# A minibinder against an SMI1-KNR4 protein

The starting design is an 86-residue minibinder that meets its target with its first helix, its fourth and fifth strands, and the loop between those strands. The target is an SMI1-KNR4 cell-wall protein from Eubacteriales.

Target sequence: MNKEIMKLTQTMKYNSFSSEETIKSVELEIDMIFPTQYREFMLETNGAEGNIGQNSYLAIWSIEEIVSLNIDGKVEEFTPELVQFASDGGGMAYAFDKRDKEISIVAIPDDSIHIEDAEFLGKTFQEFLQYLYDTE

Starting design: MEKIIEYLYYILYRYAGRPYHGVPFVGKVEEEGDTYVFEVRDPDGNLLMRATAVLDGNRVYVDYRILLLKLKPPRVREMRRVIRLE

Predicted starting complex, target first:
Amino acid sequence: MNKEIMKLTQTMKYNSFSSEETIKSVELEIDMIFPTQYREFMLETNGAEGNIGQNSYLAIWSIEEIVSLNIDGKVEEFTPELVQFASDGGGMAYAFDKRDKEISIVAIPDDSIHIEDAEFLGKTFQEFLQYLYDTE
Amino acid sequence: MEKIIEYLYYILYRYAGRPYHGVPFVGKVEEEGDTYVFEVRDPDGNLLMRATAVLDGNRVYVDYRILLLKLKPPRVREMRRVIRLE
Repeated sequence: MNKEIMKLTQTMKYNSFSSEETIKSVELEIDMIFPTQYREFMLETNGAEGNIGQNSYLAIWSIEEIVSLNIDGKVEEFTPELVQFASDGGGMAYAFDKRDKEISIVAIPDDSIHIEDAEFLGKTFQEFLQYLYDTE
Repeated sequence: MEKIIEYLYYILYRYAGRPYHGVPFVGKVEEEGDTYVFEVRDPDGNLLMRATAVLDGNRVYVDYRILLLKLKPPRVREMRRVIRLE
């Protein structure tokens, strides 16, 4: 991962590393290519959980959990434009947004069944982490 | 189970099944007319979330009170949602 992402996530607890093979298997199953910065982060950490910045909590799910958590959340049924990958632990999920050519990252309430509830957070994984880090 | 109850258990499942707290929760739903109260608690019985939902036509009006225990200091998030069931 780049140094800025490492800095933004330094207060979080990393999981164990993952593998290129496991990540590619999940990409095939969800029919989406993960953004580069997220893939690099997941290779080294396989997810993380903890405070980010002064006022936010973030749980980035392990790669092995993504498919099952999106199935359990009925994401394909209600918001097929999204692949959820993280939670704030307080009623909000974070998702990759497939509506545009380049994957971006949005927040969506856990109880949402409509894509209109999604709020744009960043064009990259680093921008998403920076947004949460800077939130008061 | 009525559709509103299924929806409330869907919400509860998302809170309980997410790696948010790292522990299993117990949720329950209580009914009083068109008002539904649901709660999520940790195994020690501490309240993590309480929601009051009212069905009015095809809309659910939900008031949440969510305890953000992992923040320092811990905080309470209050959230109001209107969900169109379609």

The binder's helix reaches target W61, G73, Q84 and D110, while its strands cross the target's glycine-rich loop, D88 to G91. Binder Y7, I11, Y64, R81 and I83 gather around target D111, and binder K70 and L71 rest on target Y57.

Every structure here is computed, and every verdict on binding comes from a prediction, not a measurement. Each design is made from the incumbent, the best so far, and compared with it. All changes are to the binder.

## The strands and their connecting loop

The first design changes R to F at position 75, where the arginine on strand 5 lies against target N55 and hydrogen-bonds to it. It ranks far worse, and the binder can no longer be placed with confidence. A phenyl ring cannot donate that bond and may suit this polar spot badly.

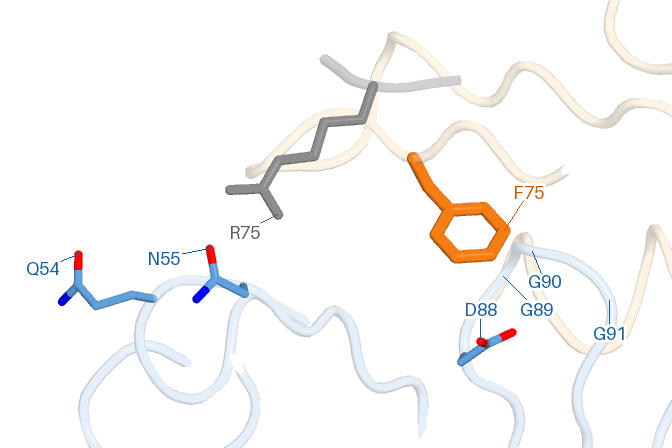
R to F at position 75, overlaid on the earlier pose near target N55 and D88 to G91, with the old side chain gray, the new one orange and target residues blue. The close-ups each come from a single predicted structure, whose polar contacts are dashed; a bond that most other predictions lack is treated as absent in the text.

On strand 4, Y to S at position 64 replaces a ring that touches target D111 and hydrogen-bonds to it. The result is a much poorer predicted binder. Serine makes no lasting contact, probably because its hydroxyl cannot reach as far. New contacts, from binder Y15 to target D111 and binder R18 to the backbone of target L69, do not compensate.

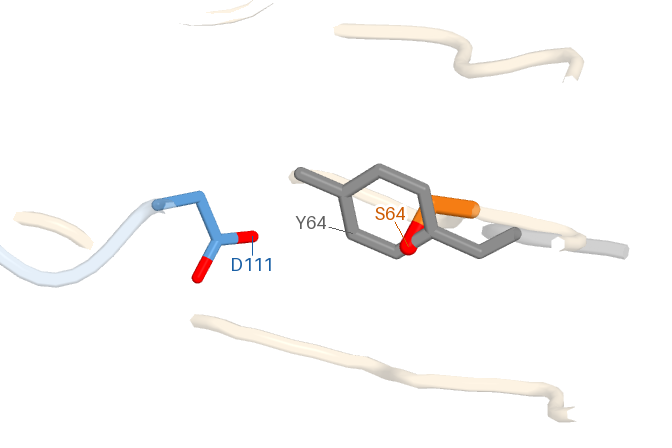
Y to S at position 64, beside target D111.

The next design combines Y to G at position 13, L to E at position 68 and K to R at position 70. The tyrosine has no stable target contact, the leucine grazes target G89 and G90, and the lysine lies on target Y57 while forming a salt bridge with target E49. The combination ranks far worse and yields no reliable pose. Glycine may weaken the helix, or glutamate may be repelled by target D88, but no single change can be blamed.

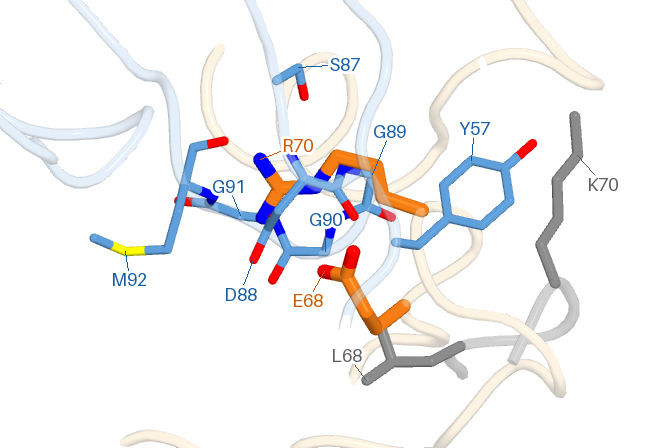
K to R at position 70 and L to E at position 68, overlaid on the earlier pose near target Y57 and S87 to M92.

I to A at position 66 shortens a strand 4 side chain that sits against target G90. Predicted binding is much poorer, and the placement becomes uncertain. Glycine offers only backbone to lean on, so the binder probably has to supply the bulk that closes the gap.

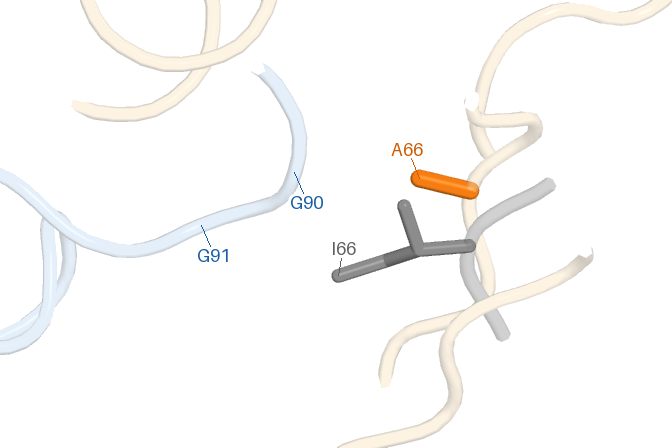
I to A at position 66, with target G90 and G91.

R to L at position 18 comes together with R to F at position 77. The first arginine contacts target W61 and hydrogen-bonds to target Q84; the second pairs with the charge of target D88 and bonds to the backbone of target G90. This design ranks far worse, with no dependable model of the complex. Neither hydrophobic replacement can make those polar bonds, a likely cause, though their effects cannot be separated.

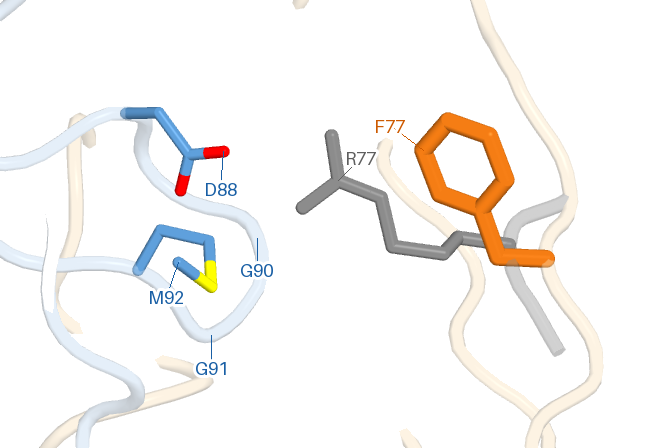
R to F at position 77, overlaid on the earlier pose near target D88, G90, G91 and M92.

In the connecting loop, L to N at position 71 alters the residue lying on target S56 and Y57. It gives a far poorer predicted binder whose position is unresolved. The small, polar amide may cover the tyrosine ring less well. The starting design remains the incumbent.

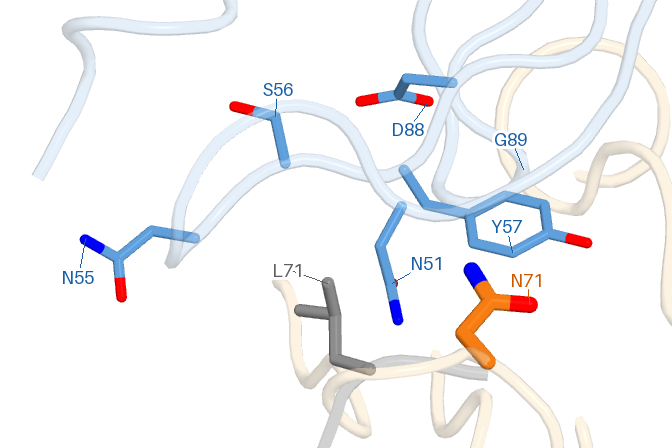
L to N at position 71, overlaid on the earlier pose near target S56 and Y57.

## The helix and the margins of the interface

R to H at position 14 replaces a helix residue that touches target G73, hydrogen-bonds to target Q84 and forms a salt bridge with target D110. The design ranks about the same and is not kept. Histidine retains only the contact with target G73, suggesting that the arginine's polar bonds bring little net gain here. Such bonds must repay the cost of stripping water from both partners.

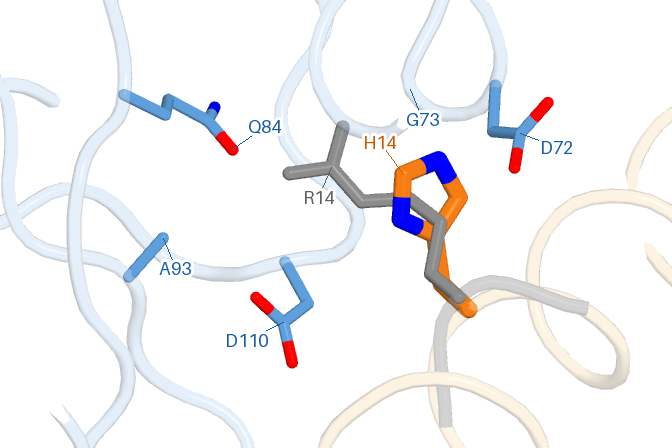
R to H at position 14, near target G73, Q84 and D110.

L to V at position 69 changes a loop residue with no persistent target contact. The design ranks better and becomes the incumbent. Valine has no steady partner either, so the contacts do not explain the gain.

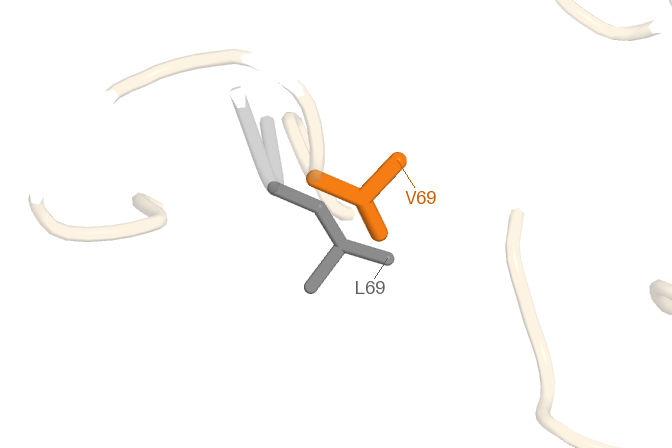
L to V at position 69, with no target residue near enough to draw.

Y to F at position 10 is paired with R to E at position 84. In the incumbent, the tyrosine bonds to the backbone of target G73 and lies against target K74 and F78. The arginine touches target H114 and hydrogen-bonds to it through its own backbone. The pair makes a better predicted binder, and both changes carry forward.

Phenylalanine nestles against target G73, K74 and F78, glutamate keeps the backbone bond, and binder R14 gains a bond to the backbone of target S112. The hydroxyl appears dispensable, although either change could account for the improvement.

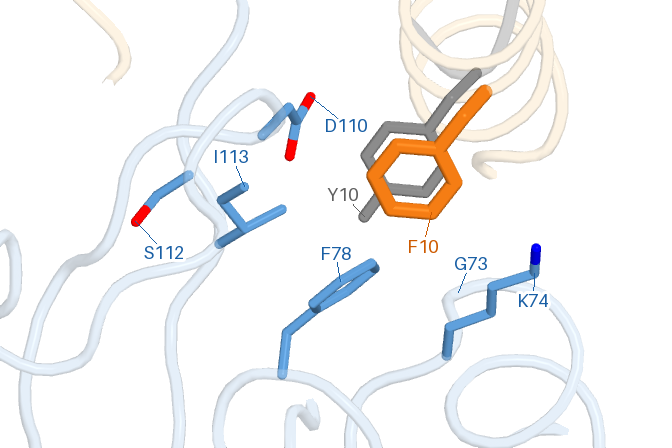
Y to F at position 10, beside target G73, K74 and F78.

Another design makes R to N at position 14, R to Y at position 18 and E to Y at position 84. By now binder R14 bonds to the backbones of target G73, D110 and S112. Binder R18 touches target W61 and S87, bonds to target Q84 and holds a salt bridge with target D110, while binder E84 has its backbone bond to target H114. The design ranks far worse and finds no convincing placement. Removing two long, positive side chains near target D110 is a plausible cause, but none of the changes is tested alone.

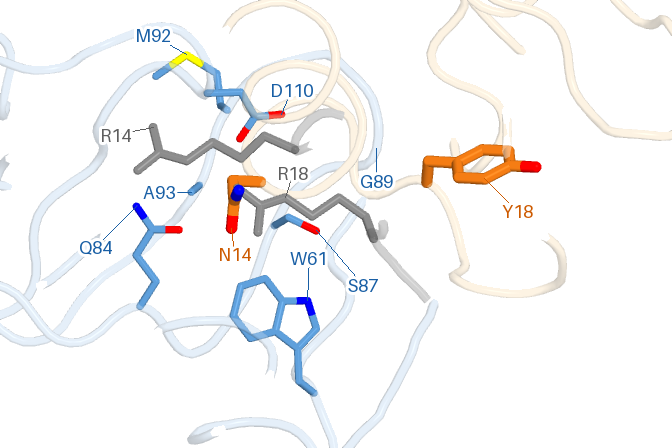
R to N at position 14 and R to Y at position 18, overlaid on the earlier pose near target W61, Q84 and D110.

R to E at position 75 reverses the charge of the residue that still touches and hydrogen-bonds to target N55. This is a much poorer predicted binder, and the incumbent stands. Glutamate finds no stable partner, and binder Y20 loses contact with target A59, S87 and G89, although binder Y15 and H21 gain contacts elsewhere. Since phenylalanine also fares badly here, the loss of arginine may matter more than the added negative charge.

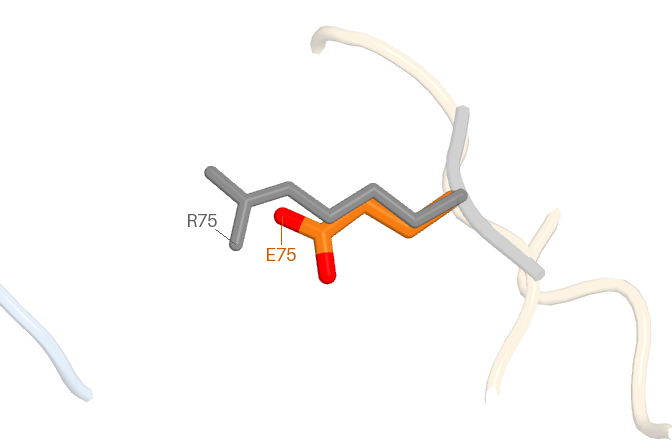
R to E at position 75, with the old binder overlaid on the new pose and no target residue near enough to draw.

## Around the target's Y57 and D111

Y to V at position 15, K to R at position 70 and L to H at position 71 arrive together. The tyrosine only brushes target G89, G91 and D110. The lysine pairs with target E49 and touches target Y57, and the leucine covers target S56 and Y57. The design ranks better and takes over as incumbent.

The binder shifts on the target. Valine fits against target D110 and D111, arginine keeps the lysine's contacts and adds a bond from its backbone to target Y57, and histidine also rests on that tyrosine. Binder H21 now reaches target E65 and L69, while binder Y7 trades its bond to target D111 for contact with target F78. The gain may come from this broad reseating and belongs to the set as a whole. The same arginine at position 70 appears in an earlier design that ranks far worse, showing how little a combined result says about one member.

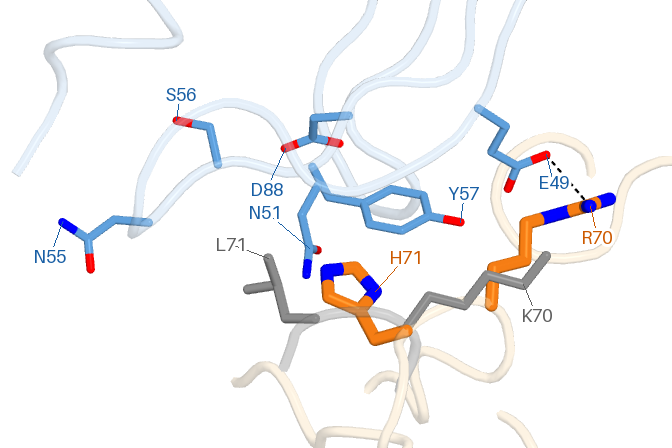
K to R at position 70 and L to H at position 71, near target E49, S56 and Y57.

The following design has H to Y at position 21, R to M at position 77 and R to Y at position 81. The histidine bonds to target E65 and touches target L69. Binder R77 ties target D88 and G90, and binder R81 lies on target P109 while forming a salt bridge with target D111. Predicted binding is far poorer, with no trustworthy pose, and the changes are dropped. Losing salt bridges to both aspartates is a likely reason, though the change at position 21 may contribute.

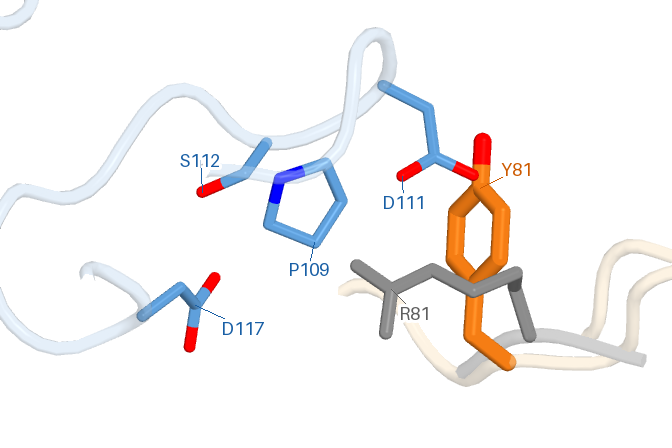
R to Y at position 81, overlaid on the earlier pose near target P109, D111, S112 and D117.

## The glycine-rich loop and the periphery

P to V at position 19 changes a helix residue in contact with target G90. The outcome is a better predicted binder, which becomes the incumbent. Valine covers both target G89 and G90, while binder R18 and H71 gain bonds to the backbones of target L69 and D88, respectively. The branched side chain may fit the exposed glycines more fully, and removing proline may also relax the helix.

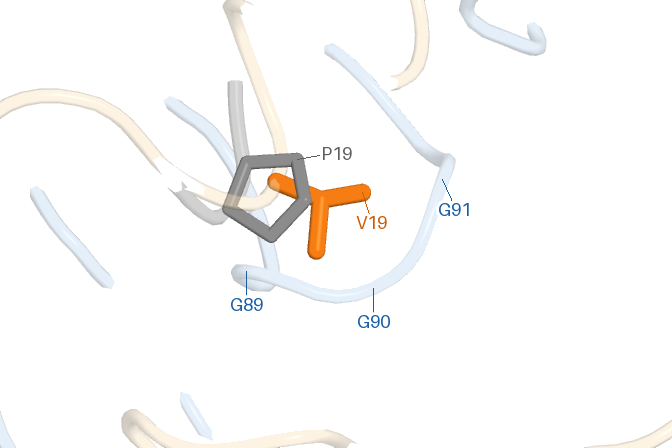
P to V at position 19, beside target G89, G90 and G91.

M to L at position 79 exchanges a strand 5 residue that only skims target G90. The ranking is essentially unchanged, so methionine stays. Leucine makes the same glancing contact, as might be expected of a conservative swap.

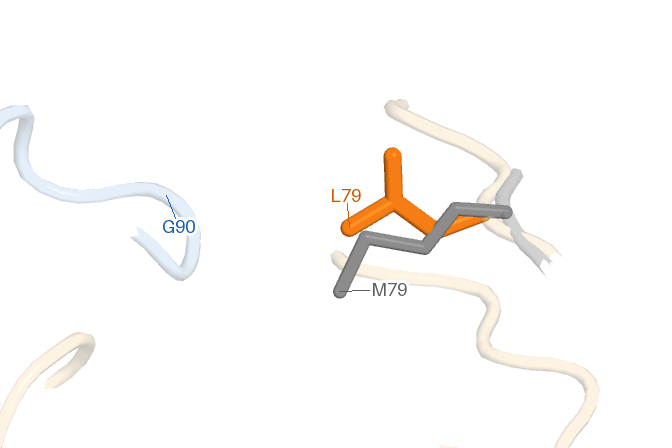
M to L at position 79, near target G90.

A further design joins G to R at position 17, V to T at position 26 and E to R at position 86. The glycine and valine have no regular target contact, and the glutamate lightly touches target I113 and H114. It ranks about level with the incumbent and is not adopted. Binder R17 just reaches target D72, binder R86 grazes target H114, and the threonine has no steady partner. Extra positive charge seems to offer little without close pairing, even on this acidic target.

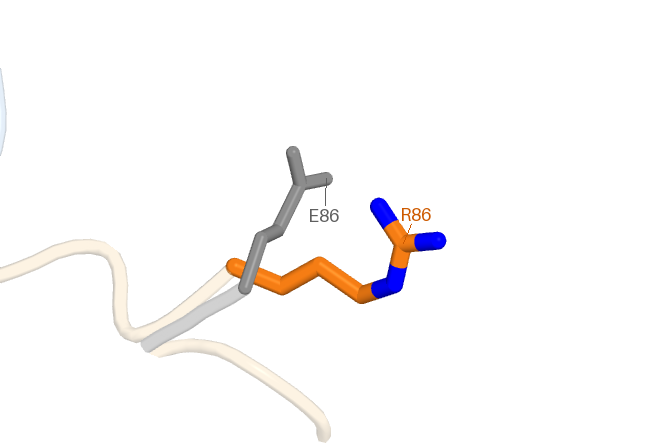
E to R at position 86, with no target residue near enough to draw.

## The interface as a whole

The best design is the one that introduces V19, and it ranks far better than the start. It also inherits F10, V15, V69, R70, H71 and E84.

Final design: MEKIIEYLYFILYRVAGRVYHGVPFVGKVEEEGDTYVFEVRDPDGNLLMRATAVLDGNRVYVDYRILLVRHKPPRVREMRRVIELE

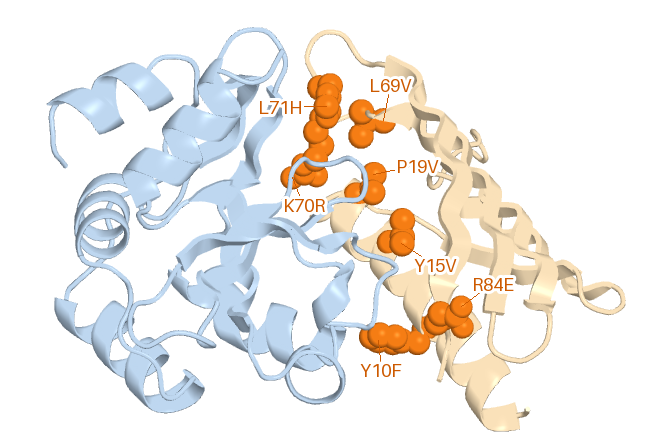
The final complex, with the target pale blue, the binder pale orange and side chains that differ from the start as orange spheres.

The predictions favor a binder that surrounds target D111 and covers the glycine-rich loop. Single changes support a long-reaching hydrogen-bond donor, tyrosine, at binder position 64, and branched hydrophobic residues at 19 and 66. They also favor valine at 69, for no evident reason, and arginine at 75, although its contact with target N55 is not among those of the final interface.

Evidence from combined changes is less direct. It favors binder arginines at 18, 77 and 81, facing target D110, D88 and D111, respectively. It is also consistent with an aromatic ring at binder position 10, a compact hydrophobic residue at 15, a positive residue at 70 for target E49, and histidine or leucine at 71 against target Y57. Binder position 14 tolerates histidine in the starting design, and 17, 26, 79 and 86 tolerate the changes tried.

The predictions disfavor small side chains at binder positions 64 and 66, asparagine at 71, phenylalanine or glutamate at 75, and combinations that remove the arginines paired with the target's aspartates.